Nanobody mutations against a halobacterial redoxin domain

The nanobody covers a surface where a helix bearing exposed tyrosine, tryptophan and phenylalanine side chains lies beside strands and loops that mix hydrophobic and acidic residues. The target is a redoxin domain-containing protein from Halobacteria.

Target sequence: MTLEGATAPDFTLESTAGEPVTLSETLDDGPTVVLINRGHWCSFCAEQLQTFSEVAYDLWFHDDVDVLPVVTDSLGPTTEMRDRYDLDVQLLADPDGEVAAQYSGTEETSHGLTGVGATYVIDTDGVVRYEQVADHPADRTYGNYVRYFVRNDFADPFGDT

Starting nanobody: EVQLVESGGGVVQPGGSLRLSCAASGFTISDYNMYWYRQAAGIERELIAAISSLGKTAYVDSVKGRFTISRDNSENTMYLQMNSLRAEDTGLYYCARSSRKGWHGPKSKPDIWGQGTLVTVSS

Numbering runs sequentially along each chain, without an antibody scheme. All structures and shifts in binding here come from computation, not experiment. Each candidate is made from, and compared with, the incumbent, the best design so far.

1. What does A58F do in CDR2, where the binder's alanine rests against target Tyr57 and Phe61? Prediction: Binding is much weaker, and no reliable pose emerges. A phenyl ring probably cannot fit where a methyl group meets these aromatic residues.

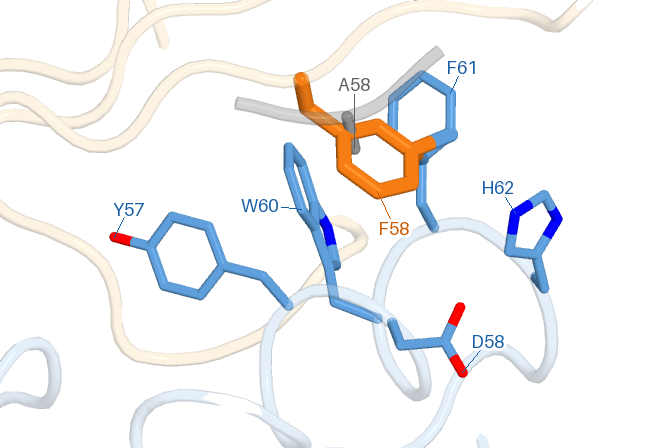
A58F beside target Tyr57 and Phe61, with the old side chain gray, the new one orange and target residues blue. In every panel, a dashed line is a polar contact in that particular model; the text follows the consensus of the predictions, so the two can differ.

2. How does W103N fare, replacing a CDR3 tryptophan that touches target Ala56, Tyr57, Trp60 and Val89? Prediction: Affinity is lower. The asparagine hydrogen-bonds to the backbone of target Asp88 and meets Gln90, which apparently does not repay the loss of a broad hydrophobic ring.

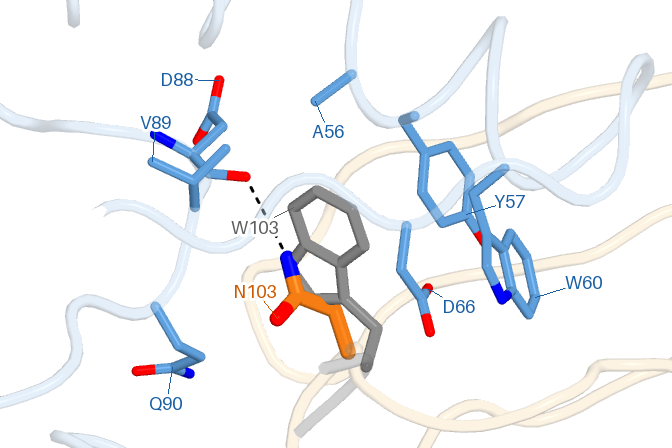
W103N among target Tyr57, Trp60, Asp88 and Gln90.

3. The backbone of binder Gly105, in CDR3, hydrogen-bonds to target Asp66. What follows from G105N? Prediction: Binding weakens sharply, and the nanobody cannot be placed with confidence. The loop may need glycine's small size or backbone freedom.

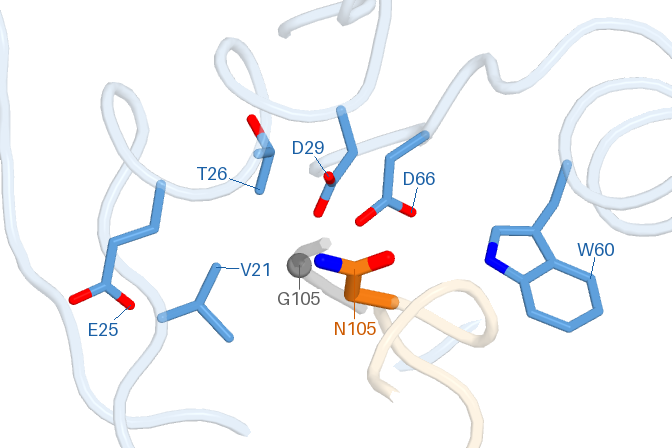
G105N overlaid on the incumbent's pose, near target Trp60 and Asp66.

4. What happens with H104D, at a CDR3 histidine lying against target Val21, Leu68 and Gln90? Prediction: This candidate has far lower affinity and no dependable pose. A carboxylate is probably ill suited to a partly hydrophobic patch flanked by target Glu19 and Asp66.

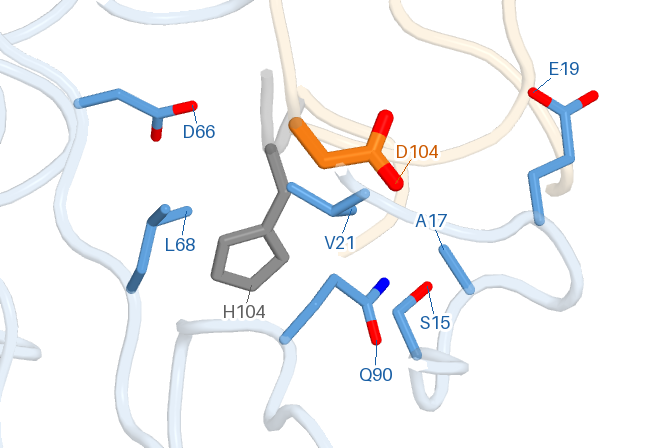
H104D overlaid on the incumbent's pose, near target Val21, Leu68 and Gln90.

5. In CDR1, binder Tyr35 leans on target Trp60. What does Y35M bring? Prediction: Binding is stronger, and this candidate becomes the incumbent. The methionine makes no consistent target contact in this model, so the contacts do not explain the gain.

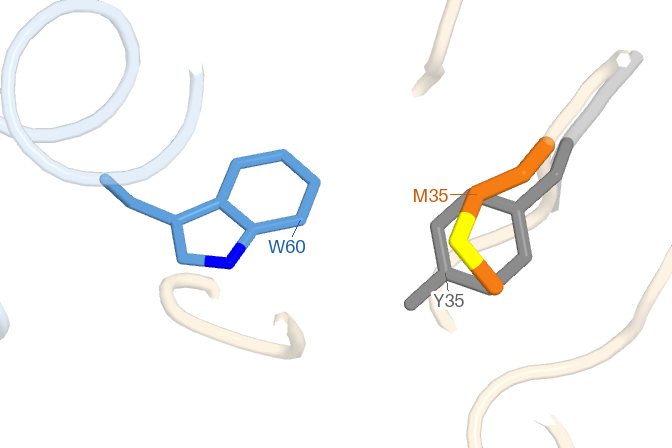
Y35M beside target Trp60.

6. How does N33F fare, at a CDR1 asparagine that only grazes target Tyr57? Prediction: Affinity is much lower. The phenylalanine meets target Tyr57 and Trp60, and binder Ala50 and Lys56 gain backbone hydrogen bonds to Tyr57. However, binder Ala50 loses its packing against that tyrosine, Ser53 its bond to target Gln90, and Leu54 its contact with target Val89. The ring may make its own contacts at the cost of unseating CDR2.

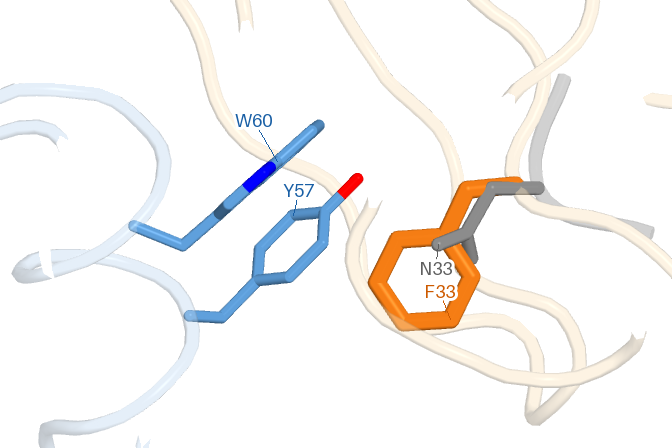
N33F beside target Tyr57 and Trp60.

7. Binder Ala50 nestles against target Tyr57, Trp60 and Phe61, while binder Leu54 covers target Asp88, Val89 and Gln90. What comes of A50K+L54K in CDR2? Prediction: Binding is far weaker, with no trustworthy pose. Burying a long, charged side chain among the aromatic rings is a plausible cause, though either lysine could be responsible.

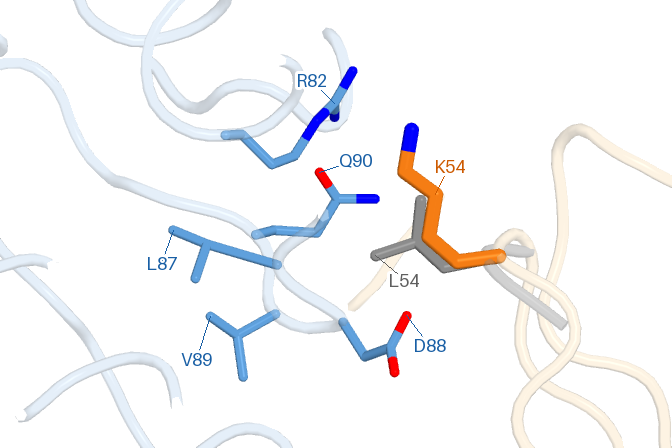
L54K overlaid on the incumbent's pose, near target Arg82, Asp88 and Gln90.

8. What about S53G+L54F, where the serine hydrogen-bonds to target Gln90 and the leucine lies along target Asp88, Val89 and Gln90? Prediction: Affinity is higher, and both mutations join Y35M in the incumbent. The glycine has no lasting contact, while the phenylalanine keeps the leucine's partners and also reaches target Arg82. The broader ring may cover this patch better, and glycine may help the loop settle, but their contributions cannot be separated.

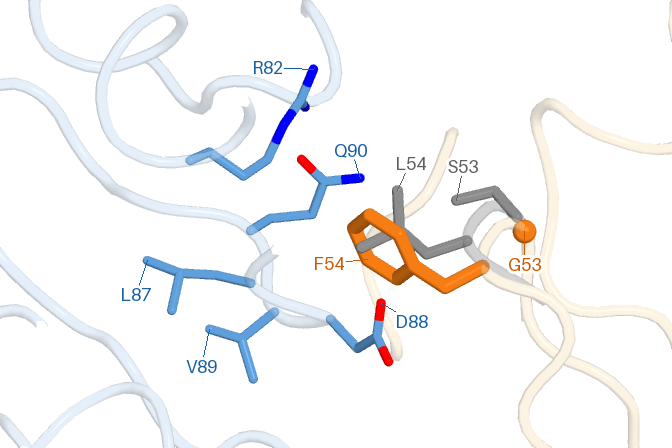
S53G+L54F beside target Arg82, Asp88, Val89 and Gln90.

9. In CDR3, binder Lys107 now touches target Trp60 and Phe61, hydrogen-bonds to the latter's backbone and forms a salt bridge with target Asp64. What does K107L do? Prediction: Binding weakens. The leucine lies instead against target Val21, Glu25 and Thr26. Some contacts appear elsewhere, but binder Phe54 leaves target Arg82, and binder Lys101 loses its backbone bond to target Glu19. Lysine's charged tip probably anchors the loop in a way leucine cannot.

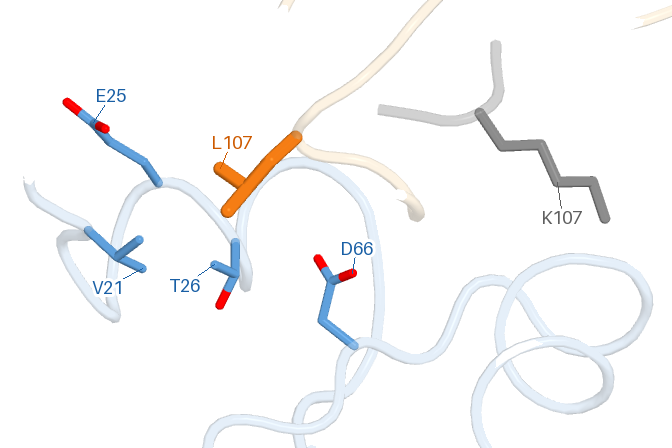
K107L near target Val21, Glu25 and Thr26, with the incumbent overlaid on the candidate's pose.

10. Binder Asn33 now rests on target Tyr57, and binder His104 meets target Ala56 and Trp60, with a backbone hydrogen bond to the latter. How does N33L+H104F fare? Prediction: Affinity falls steeply, and the pose is uncertain. Both positions lose polar groups that may help shape the loops, but neither mutation is tested alone.

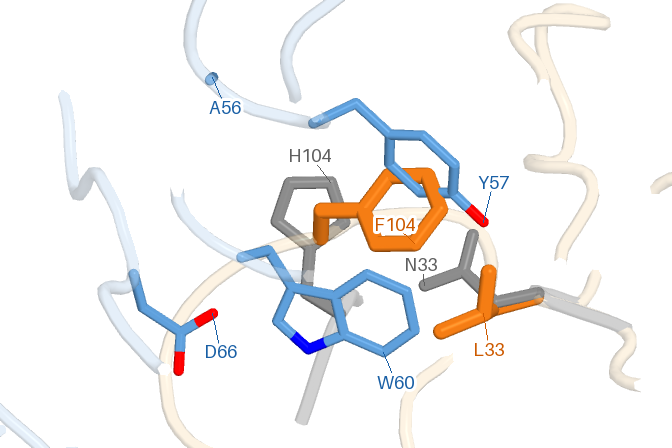
N33L+H104F overlaid on the incumbent's pose, near target Ala56, Tyr57 and Trp60.

11. Binder Phe54 spans target Arg82, Asp88, Val89 and Gln90, while binder Lys56 lies against target Tyr57 and forms a salt bridge with Asp88. What results from F54L+K56G? Prediction: Weaker binding results. The leucine keeps the ring's partners and binder Asn33 gains a hydrogen bond to target Tyr57, but the glycine only brushes that tyrosine. Losing lysine's packing and charge pairing is a likely cost, though the smaller leucine may contribute.

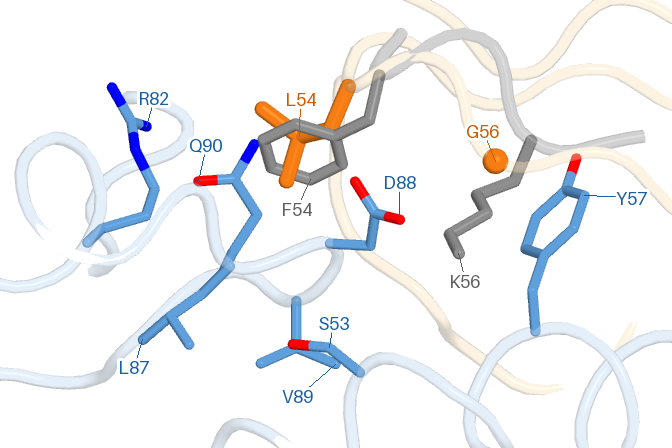
F54L+K56G beside target Tyr57, Arg82 and Asp88.

12. What if F54Y adds a hydroxyl to the ring that touches target Arg82, Asp88, Val89 and Gln90? Prediction: Affinity is lower. The tyrosine stays against target Asp88 and hydrogen-bonds to Gln90, but no longer meets Arg82 or Val89. Binder Lys101 also loses its backbone bond to target Glu19. Accommodating the hydroxyl may shift the ring from its seat.

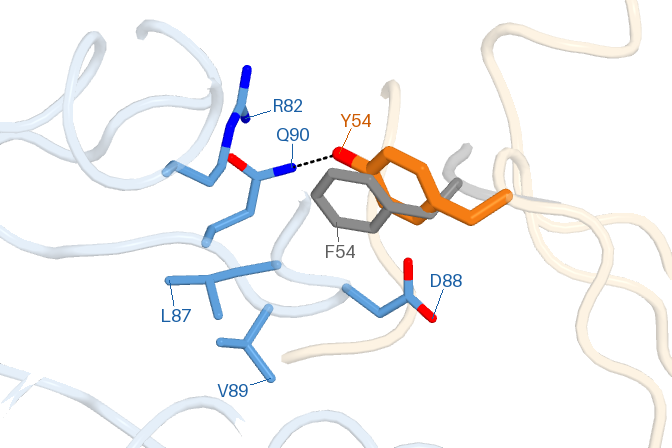
F54Y beside target Arg82, Asp88, Val89 and Gln90.

13. What does N33L+F54L do, with the asparagine on target Tyr57 and the phenylalanine on the patch around target Asp88? Prediction: Binding is much weaker, and no convincing pose is found. Earlier incumbents accommodate Leu54, so suspicion falls on Leu33, which is shared with candidate 10.

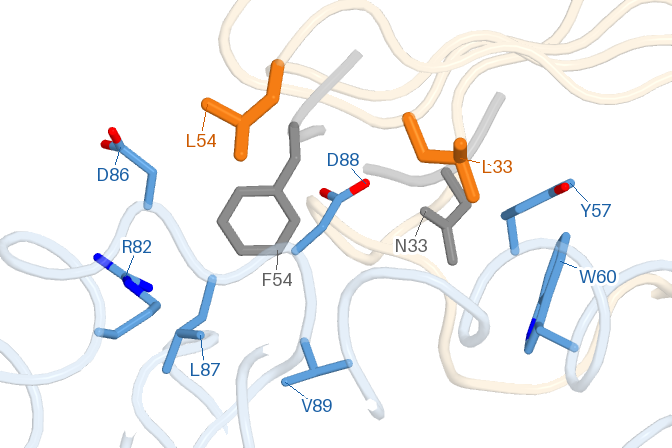
N33L+F54L near target Tyr57, Trp60, Arg82 and Asp88.

14. How does H104N fare, given the histidine's contacts with target Ala56 and Trp60 and its backbone bond to the latter? Prediction: The candidate has lower affinity. The asparagine touches target Val89 instead, binder Trp103 gains a hydrogen bond to target Asp66, and binder Lys101 loses its bond to target Glu19. CDR3 seems to rearrange, suggesting that polarity alone cannot replace histidine's ring.

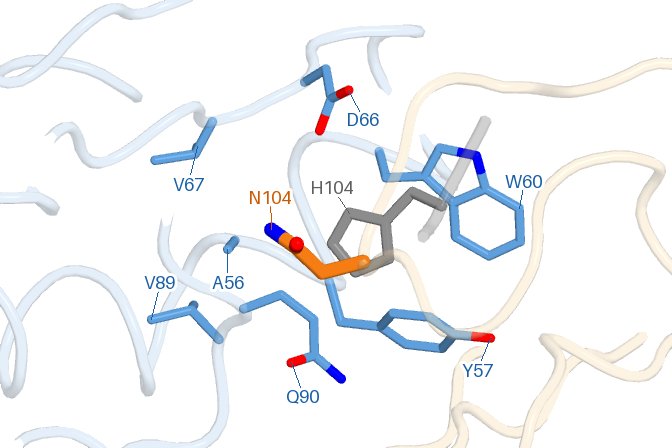
H104N among target Ala56, Trp60, Asp66 and Val89.

15. Binder Gly105 now bonds through its backbone to target Trp60, and binder Phe54 covers the patch around target Asp88. What comes of F54L+G105L? Prediction: Binding weakens greatly. Binder Leu54 retains only target Asp88, while Leu105 presses against target Asp66 without the former backbone bond. Together with candidate 3, this points to the lost glycine as the likelier cause.

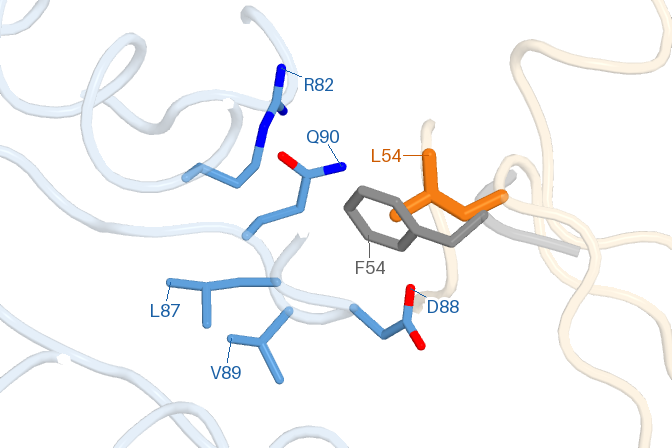
F54L beside target Arg82, Asp88, Val89 and Gln90.

16. Binder Ser52 touches target Tyr57 and bonds to it through the backbone, while binder Ser108 skims target Asp29. What does S52G+S108V do? Prediction: Affinity drops. The glycine keeps the hydrogen bond but loses the packing, and the valine hardly engages target Asp29. A looser fit around the tyrosine may be responsible, although an effect of valine on CDR3 cannot be excluded.

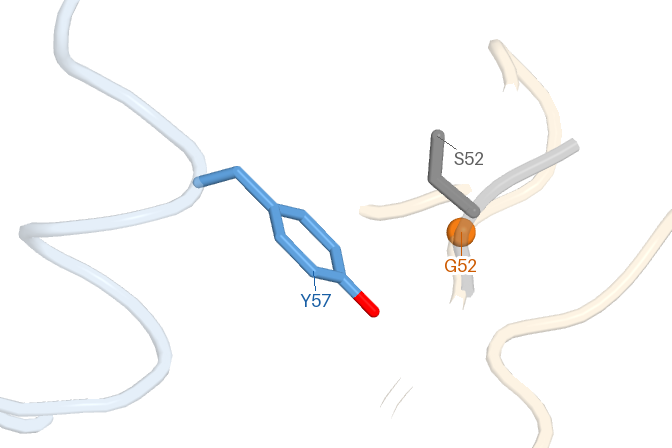
S52G beside target Tyr57.

17. What happens when F54R puts a positive charge where the ring meets target Arg82, Asp88, Val89 and Gln90? Prediction: Binding is far weaker. The arginine forms a salt bridge with target Asp86 but keeps only Asp88 of the former partners. An exposed charge pair probably cannot make up for the ring's packing, and target Arg82 may repel the new charge.

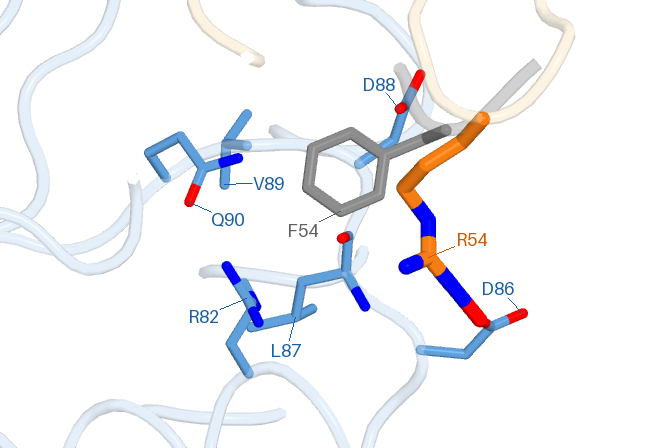
F54R near target Arg82, Asp86 and Asp88.

The best design overall is candidate 8, carrying Y35M+S53G+L54F. Its predicted binding is far stronger than the starting nanobody's, and its interface is modelled with confidence.

Final nanobody: EVQLVESGGGVVQPGGSLRLSCAASGFTISDYNMMWYRQAAGIERELIAAISGFGKTAYVDSVKGRFTISRDNSENTMYLQMNSLRAEDTGLYYCARSSRKGWHGPKSKPDIWGQGTLVTVSS

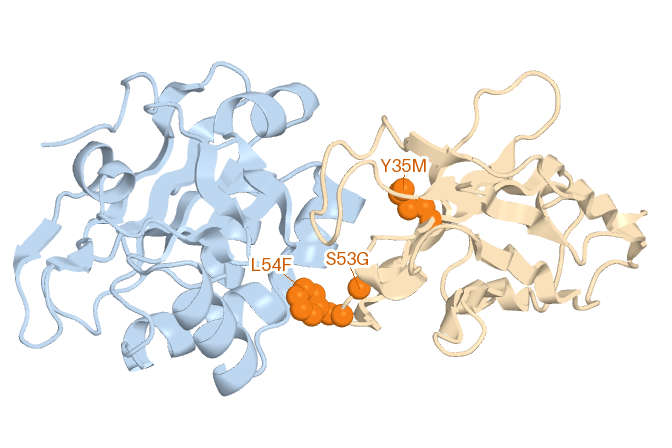
The final complex, with the target pale blue, the binder pale orange and the side chains changed by Y35M+S53G+L54F as orange spheres.

What does this target want from a binder? The predictions favor a close fit around target Tyr57, Trp60 and Phe61, supplied by the binder's compact Asn33, Ala50, Ser52 and Ala58, with framework Leu47 and Val60 alongside. Methionine is preferred to tyrosine at binder position 35, and it touches target Trp60 in the final model. Around target Asp88, the favored combination is binder Gly53 with the nonpolar ring of Phe54, plus a salt bridge from Lys56. In CDR3, the predictions favor a large aromatic residue at 103, histidine at 104, glycine at 105, and a lysine at 107 that reaches target Asp64.

They argue against bulk at binder positions 58 and 105, larger hydrophobic residues at 33, an acid at 104, and a hydroxyl or positive charge at 54. Lysine at 50 is also suspect. A new hydrogen bond or salt bridge tends not to raise predicted affinity here when it comes at the expense of existing packing.